The surface this antibody Fv covers is made of strands and loops on a biotin/lipoyl-binding carrier protein from Pseudomonadota. It mixes nonpolar side chains, including methionines and isoleucines, with acidic and basic ones.

Target sequence: MVKIDVKTEITGNVWKIEKAVGDTVGEDDTILILESMKMEIPVMAPEEGTIVEILVAEGDTVTEGTVVARIEV

Starting Fv: VH: QVQLQESGAEVMKPGASVKISCKATGYTFTDYLIEWMKQRPGGGLEYIGEIDPEDGETYYNEKFKGKATFTADTSSNTAYMQLSSLTSEDSAVYYCARLLRDDEYWGQGTTLTVSS VL: DIELTQSPATLSVTPGDSVSLSCRASQSGSEQQHWYQQKSHEPPRLLIKYATKLDSGIPSRFSGSGSGTDFTLSINSVETEDFGMYFCGQRKLLLLTFGGGTKLEIK

In silico complex, binder last:
Amino acid sequence: MVKIDVKTEITGNVWKIEKAVGDTVGEDDTILILESMKMEIPVMAPEEGTIVEILVAEGDTVTEGTVVARIEV
Amino acid sequence: QVQLQESGAEVMKPGASVKISCKATGYTFTDYLIEWMKQRPGGGLEYIGEIDPEDGETYYNEKFKGKATFTADTSSNTAYMQLSSLTSEDSAVYYCARLLRDDEYWGQGTTLTVSS
Amino acid sequence: DIELTQSPATLSVTPGDSVSLSCRASQSGSEQQHWYQQKSHEPPRLLIKYATKLDSGIPSRFSGSGSGTDFTLSINSVETEDFGMYFCGQRKLLLLTFGGGTKLEIK
């Protein structure tokens, strides 16, 4: 089994976490939502798999390139 | 209750300019972007761009640069879109909206008719 | 730039039918894909956000599916209030792009 990092593409605040450890996701399913520049910006699964880690909490500030979740494919 | 109230319908001649208003009530005006859309007869819907009322920063769809100009007046909680050098192609319904985060709200639309 | 192609342009159905509306993006988006309903003389109304999330207050007969470049809006057992225009929209960075729309009309 291969673990894939789910990284942010922008700096922002974790506004809402949509998925939990153990959830199955498809490609482009929203895992969590950032807020940046008065916009909601979803962080999506890069491919289908199972969420094995969520590395942030709602209210956290993350910088561009931060690993926020891992999925197992 | 969040409401976006647009100005009334306009009938204009080619070459004129028009300014459409969007008055926001029921929320803190400077906390949200205001976006503008165009809908031509036949239903086609186009994004024009947006303004941040807090600092006046704007973003325009390239197609509308030079056509549309956004401003906002925080003392009256009103956003404005000016359309310049009007042609018949500008005849449309224009919407302001508060999108992007939380619930969405749309103005009722402003019908612009440009005819000679 | 993103282009969104909706099909069919018109869909004629009888109330009680189940239907699917298609939206295809010219590029895969990592941003937001949404579905809107618009009735005559009204502004658009958000139905589905983030491709699959039903907006608050929208009947459960509406659903969204798809990812990447292919998205579908499904209506299970169309009701008379559902006739009108349906648009898909996709935001990439700041730019919001709309599809050309599908007209859902009574047969």
């Amino acid at each position: 089994m291969v673990k894939i990092d789910v990284k942010t593409e922008i700096t922002g605040n974790v506004w809402k976490i949509e998925k939990a450890v153990g959830d199955t996701v498809g490609e482009d399913d929203t895992i969590l939502i950032l807020e940046s520049m008065k916009m909601e910006i979803p962080v999506m699964a890069p491919e289908e798999g199972t969420i094995v880690e969520i590395l942030v909490a709602e209210g956290d500030t993350v910088t561009e390139g931060t690993v926020v979740a891992r999925i197992e494919v | 209750q969040v409401q976006l109230q647009e100005s009334g319908a306009e009938v204009m001649k080619p070459g004129a300019s028009v300014k459409i208003s969007c008055k926001a009530t029921g929320y803190t005006f400077t906390d949200y972007l205001i976006e503008w859309m165009k809908q031509r007869p036949g239903g086609g819907l186009e994004y024009i761009g947006e303004i941040d009322p807090e600092d006046g920063e704007t973003y325009y769809n390239e197609k509308f640069k030079g056509k549309a100009t956004f401003t906002a007046d925080t003392s009256s909680n009103t956003a404005y879109m000016q359309l310049s050098s009007l042609t018949s192609e500008d005849s449309a319904v224009y919407y302001c909206a508060r999108l992007l985060r939380d619930d969405e709200y749309w103005g009722q639309g402003t019908t612009l008719t440009v005819s000679s | 730039d993103i282009e969104l192609t909706q099909s069919p342009a018109t869909l004629s159905v009888t109330p009680g039918d189940s239907v699917s509306l298609s939206c295809r993006a010219s590029q895969s988006g990592s941003e937001q894909q949404h579905w809107y309903q618009q009735k005559s003389h009204e502004p658009p109304r958000l139905l589905i956000k983030y491709a699959t999330k039903l907006d608050s207050g929208i009947p459960s007969r509406f659903s969204g599916s798809g990812s990447g470049t292919d998205f579908t809006l499904s209506i299970n057992s169309v009701e008379t209030e559902d006739f009108g225009m349906y648009f898909c929209g996709q935001r990439k960075l700041l730019l919001l792009t709309f599809g050309g729309g599908t007209k859902l009309e009574i047969k």

All structures and binding effects here are computed, and none has been measured. Binder residues carry the prefix H: for the heavy chain or L: for the light, numbered sequentially along each chain. Target residues have no prefix. Each step makes replacements in the best design so far, called the reference, and is compared with it. The first reference is the starting Fv, which the modelling cannot place reliably on the target.

## Step 1: Both third loops

With H:L100F and H:D102E in CDR-H3 and L:L93Y in CDR-L3, the binder is predicted to match the reference. Two leucines become aromatic and an acid grows longer, but neither design has a dependable placement from which to read contacts. The reference stays.

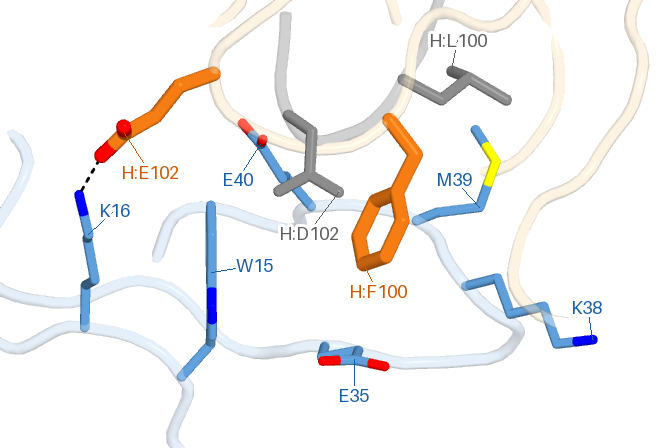
H:L100F and H:D102E near Trp15, Glu35, Lys38 and Met39, with old side chains gray, new ones orange and target residues blue. These views use one predicted model apiece and draw its polar contacts as dashes; the description keeps to bonds found in a majority of the models.

## Step 2: CDR-H1 and CDR-H3

By the calculation, H:L33Q with H:R101Y appears to be neutral. A nonpolar side chain turns polar and a positive charge gives way to a ring, yet the binder's position remains uncertain. Neither is kept.

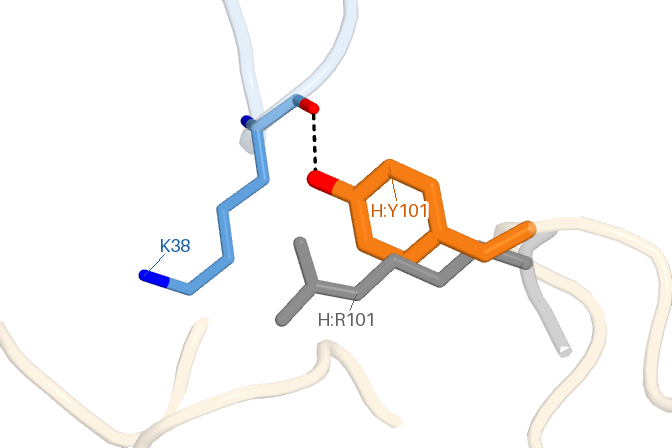
H:R101Y and Lys38 in superposed models.

## Step 3: CDR-L1 and CDR-L3

As for L:S30R, L:Q32N and L:L93G, the modelled binder ends up binding about as well as before. Adding a charge, shortening an amide and removing a side chain still yields no settled pose, so the starting Fv remains the reference.

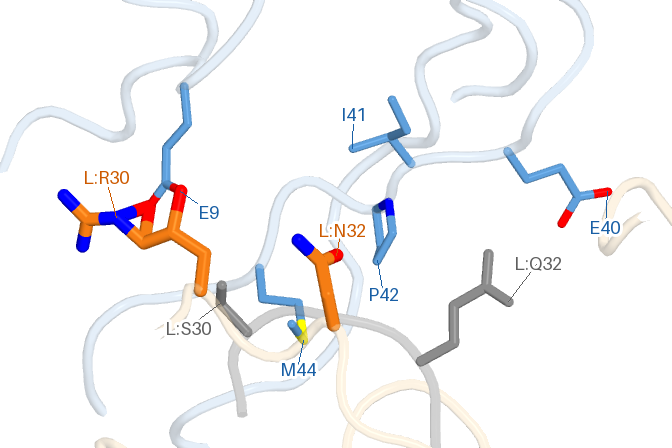
L:S30R and L:Q32N with Glu9, Glu40, Ile41 and Met44.

## Step 4: A charge in CDR-L2

What L:K53E does to predicted binding is strengthen it. The new glutamate makes no lasting contact with the target, so contacts do not explain the gain.

This design becomes the reference, and it has a pose we can read. H:Leu33 lies against Met37, Lys38 and Met39, H:Glu54 forms a salt bridge with Lys38, and H:Leu100 and L:Arg91 both touch Met39.

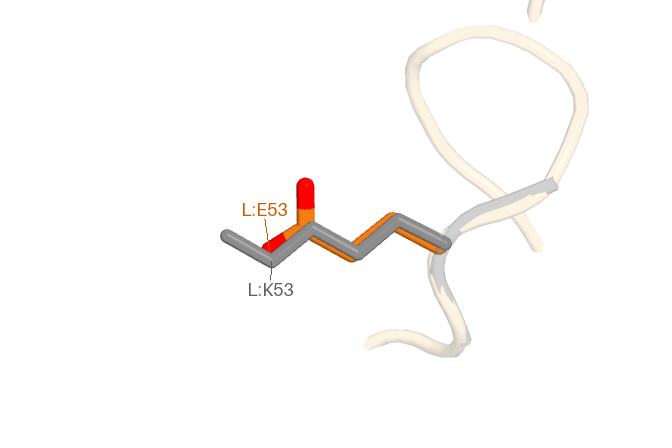
L:K53E in superposed models, with no target residue near enough to draw.

## Step 5: CDR-H1 and CDR-H2

With H:T30D, H:E54D and H:Y59F in place, the binder is expected to perform like the reference. H:Asp30 grazes Lys38 and H:Phe59 grazes Met37, as their predecessors do. The shorter H:Asp54 loses the salt bridge to Lys38, so that bond seems dispensable in this combination. The reference is unchanged.

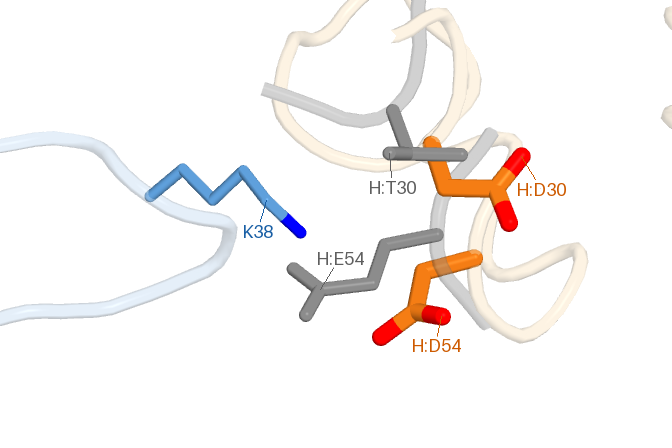
H:E54D and H:T30D beside Lys38.

## Step 6: Positions by Met39 and Met44

In the model, H:L100M, L:S30I and L:R91V together appear to compromise binding severely. In the reference, H:Leu100 and L:Arg91 rest on Met39, and L:Ser30 on Met44. The variant has no reliable pose. Valine may be too short to replace arginine's reach, but the three effects cannot be separated. All are dropped.

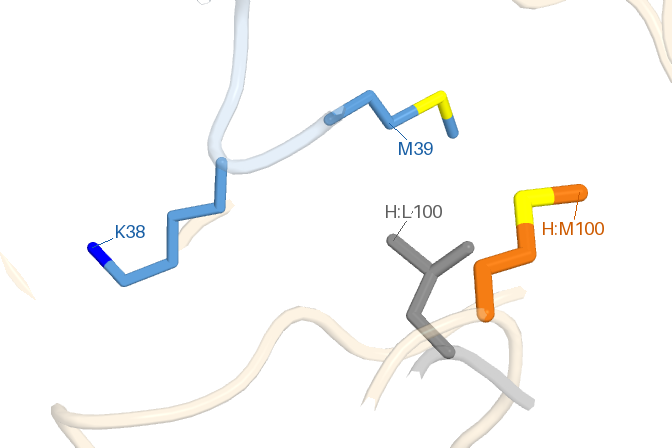
H:L100M with Lys38 and Met39 in superposed models.

## Step 7: An amide in CDR-L3

With L:L93N, the binder ends up binding far worse in the prediction. L:Leu93 sits against Glu9, whereas the asparagine variant cannot be placed with confidence. The two side chains are similar in size, which suggests that this position needs nonpolar surface that a short amide lacks. Leucine stays.

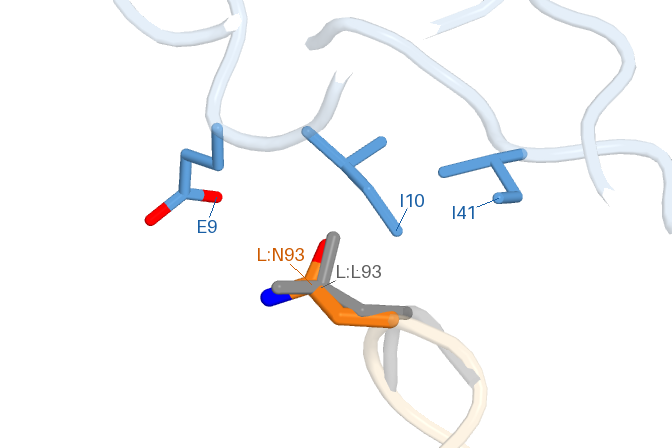
L:L93N with Glu9, Ile10 and Ile41 in superposed models.

## Step 8: A branch and two charges

The computed effect of H:L33I, H:L100R and L:S30E is to leave binding about as it is. H:Ile33 keeps leucine's contacts with Met37 and Lys38 but loses Met39. H:Arg100 still touches Met39 and adds a hydrogen bond to the Met37 backbone, while L:Glu30 lets go of Met44. Gains and losses may cancel, and the reference stands.

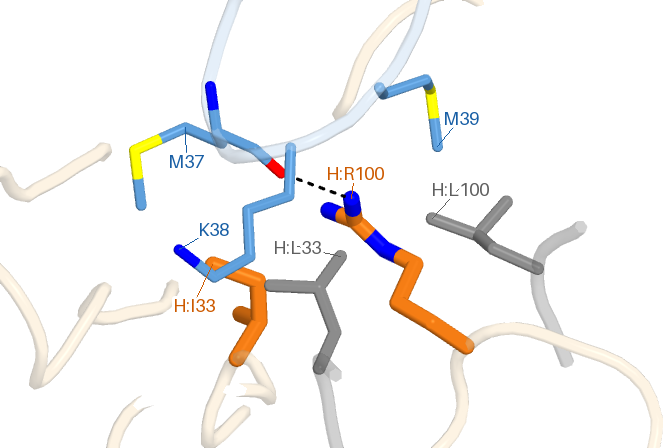
H:L33I and H:L100R with Met37, Lys38 and Met39.

## Step 9: Glutamine, glutamate and glycine

Carrying H:L100Q, L:S30E and L:L93G, the binder is predicted to underperform the reference. H:Gln100 trades Met39 for contact with Lys38 and a hydrogen bond to its backbone. L:Glu30 retains the Met44 contact. L:Gly93 gives up Glu9 and only brushes Met39 and Ile41. Losing the leucines' packing plausibly outweighs the new bond. Nothing carries forward.

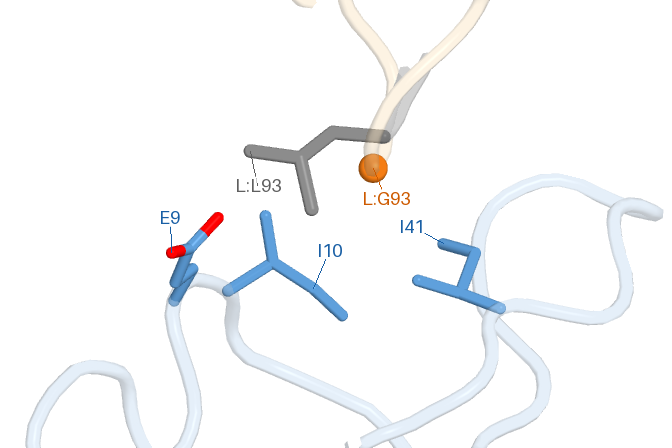
L:L93G near Glu9, Ile10 and Ile41.

## Step 10: CDR-H2 and CDR-L3

By the calculation, H:Y59W with L:R91M appears to damage binding heavily. H:Tyr59 only skims Met37 and L:Arg91 leans on Met39, but the variant has no trustworthy pose. This is the second large loss involving L:Arg91, although the bulky tryptophan could equally be responsible. Both are discarded.

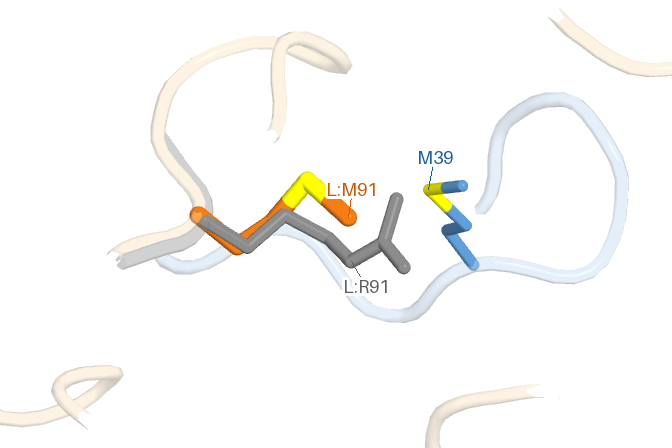
L:R91M and Met39 in superposed models.

## Step 11: A ring in CDR-H3

As for H:L100F alone, the modelled binder ends up binding much worse. Leucine's contact with Met39 gives way to an unresolved pose, perhaps because a rigid ring fits poorly there. The same replacement is part of the neutral step 1, but that reference has no defined interface to lose. H:Leu100 stays.

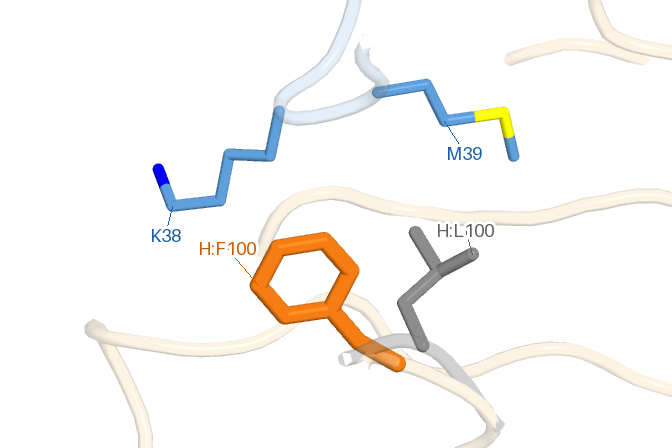
H:L100F with Lys38 and Met39 in superposed models.

## Step 12: Isoleucine and proline

What H:L33I and H:E50P do to computed binding is strengthen it. H:Ile33 holds Lys38 and Met39 while releasing Met37. In CDR-H2, H:Glu50 touches only Met37, whereas H:Pro50 meets Met39 too. Elsewhere, L:Leu94 gains Ser36 and L:Arg91 loses Met39.

Exchanging a carboxylate for a compact nonpolar ring should suit the two methionines, though neither replacement is tested alone. Both enter the new reference.

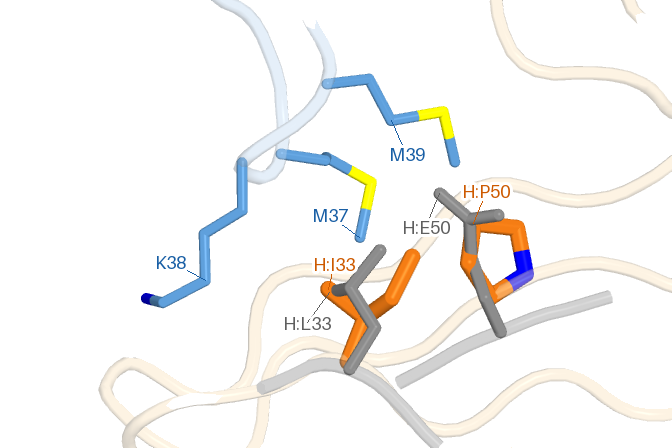
H:L33I and H:E50P against Met37, Lys38 and Met39.

## Step 13: Beside Met37

With H:E57I in CDR-H2, the binder is predicted to equal the reference. Glutamate and isoleucine both lie against Met37, so the contact apparently needs only a few side-chain carbons, which either supplies. H:Glu57 is retained.

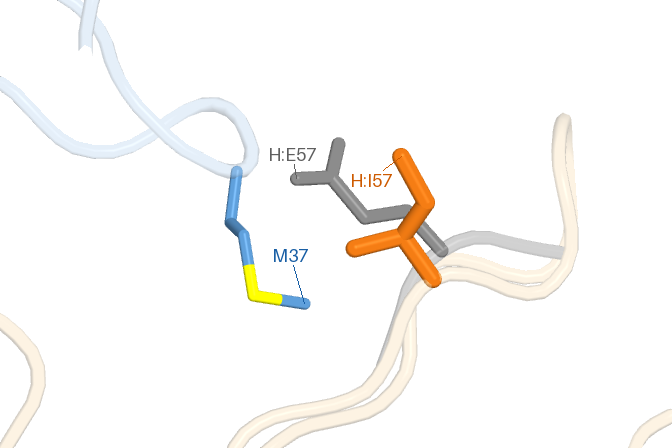
H:E57I next to Met37.

## Step 14: Basic light-chain residues

In the model, L:E31R with L:L93K appears to make little difference. Neither residue at L:31 engages the target consistently. L:Lys93 touches Glu9 and Ile10 just as leucine does in this reference, with no salt bridge. Its long hydrocarbon stem probably stands in for leucine. The reference holds.

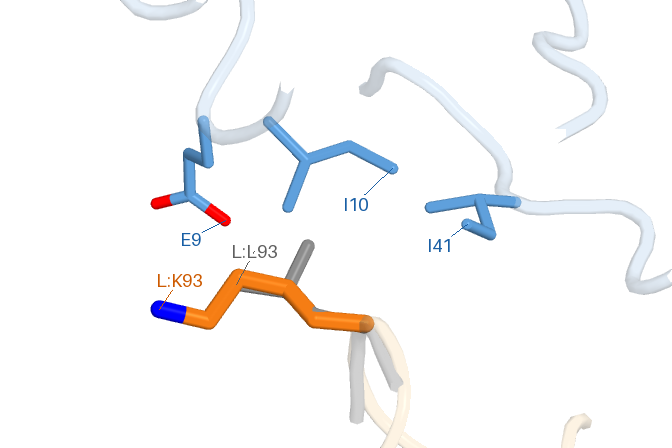
L:L93K with Glu9, Ile10 and Ile41.

## Step 15: Two leucines and a glycine

With H:I33L, H:E57L and L:L93G, predicted binding ends up worse. H:Leu33 regains Met37 and L:Arg91 regains Met39, but H:Leu57 makes only glancing contact with Met37. L:Gly93 abandons Glu9 and Ile10 and merely grazes Met39 and Ile41. As in step 9, the missing side chain is a likely contributor, though not an isolated one. The set is dropped.

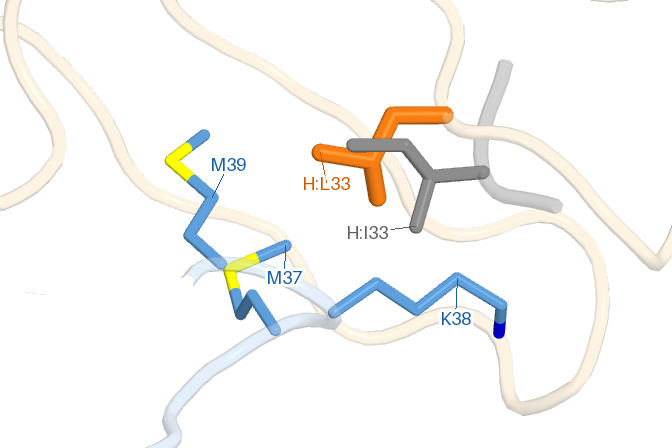
H:I33L with Met37, Lys38 and Met39.

## Step 16: Two charges and an indole

The expected effect of H:Y32E, H:L100K and L:L93W is to strengthen binding. H:Glu32 grazes Lys38 as the tyrosine does. H:Lys100 gives up Met39 and finds no steady partner, while L:Arg91 returns to that methionine. Where L:Leu93 reaches only Glu9 and Ile10, L:Trp93 also covers Thr8, Ile41 and Val43, and hydrogen-bonds to Glu9.

An indole offers both a broad nonpolar face and a hydrogen-bond donor, which suits this mixed patch. It is a plausible source of the gain, but the credit belongs to the trio, which forms the new reference.

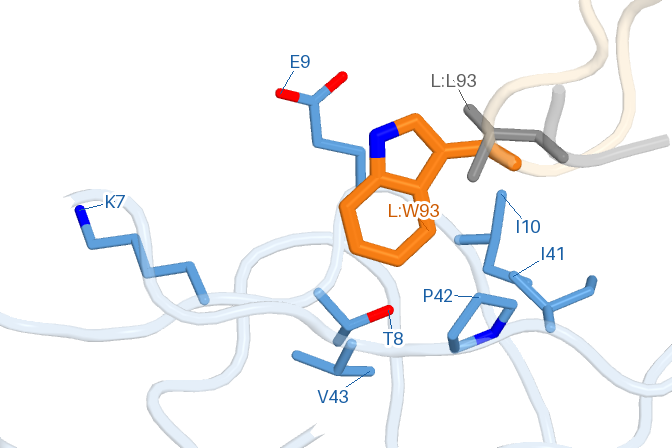
L:L93W among Thr8, Glu9, Ile10, Ile41 and Val43.

## Step 17: Three neighbours in CDR-H2

With H:P50Y, H:I51S and H:D52E in place, the binder is predicted to fall far below the reference. Beforehand, H:Pro50 contacts Met37 and Met39, H:Ile51 brushes Met37, and H:Asp52 lies against Lys38 and forms a salt bridge with it. Afterwards no dependable pose remains. Crowding by tyrosine, a less well supported loop or a misplaced carboxylate could each contribute. None is kept.

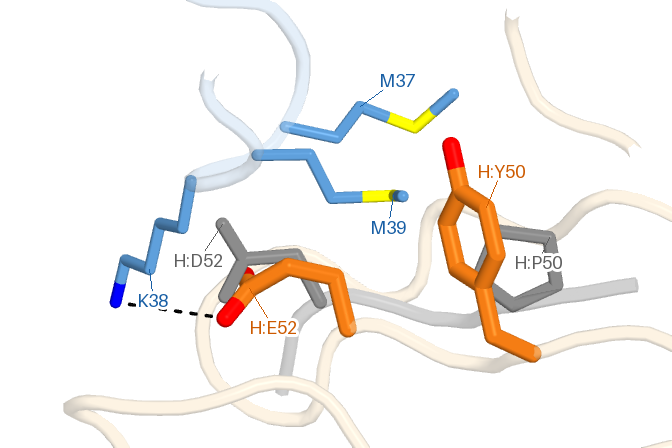
H:D52E and H:P50Y with Met37, Lys38 and Met39 in superposed models.

## The resulting design

The best design overall comes from step 16 and carries H:Y32E, H:L33I, H:E50P, H:L100K, L:K53E and L:L93W. It is predicted to bind far better than the start, with moderate confidence in the modelled interface.

Final Fv: VH: QVQLQESGAEVMKPGASVKISCKATGYTFTDEIIEWMKQRPGGGLEYIGPIDPEDGETYYNEKFKGKATFTADTSSNTAYMQLSSLTSEDSAVYYCARLKRDDEYWGQGTTLTVSS VL: DIELTQSPATLSVTPGDSVSLSCRASQSGSEQQHWYQQKSHEPPRLLIKYATELDSGIPSRFSGSGSGTDFTLSINSVETEDFGMYFCGQRKWLLLTFGGGTKLEIK

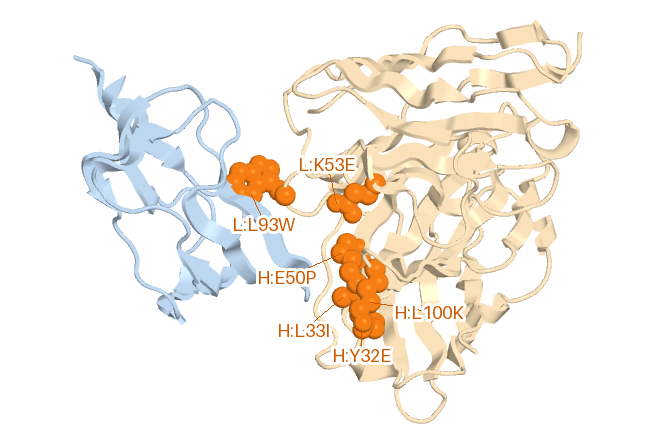
The whole final complex, with the target pale blue, the binder pale orange and side chains that differ from the start as orange spheres.

## What the target wants

The predictions favor nonpolar packing around Met37 and Met39, with acids to meet the intervening Lys38. Compact H:Ile33 and H:Pro50 cover this stretch, helped by H:Glu57 on Met37 and the long L:Arg91 on Met39. H:Asp52 and H:Glu54 supply the salt bridges, though H:54 tolerates shortening in the one combination tried.

On the neighbouring patch, the models favor a side chain with ample nonpolar surface at L:93, where the best design's tryptophan spans Thr8, Glu9, Ile10, Ile41 and Val43. L:Leu94 links the two areas by touching Ile10, Ser36, Met37, Met39 and Ile41. L:Ser28 and L:Glu31 add hydrogen bonds to the target's Asp28 and Thr30 respectively. Glutamate is favored over lysine at L:53, for reasons the contacts do not reveal.

The clearest things to avoid are asparagine at L:93 and phenylalanine at H:100, each predicted to be very costly alone. Once a pose exists, the predictions also caution against glycine at L:93, replacing L:Arg91 and rebuilding H:50 to H:52, although that evidence comes only from combined replacements.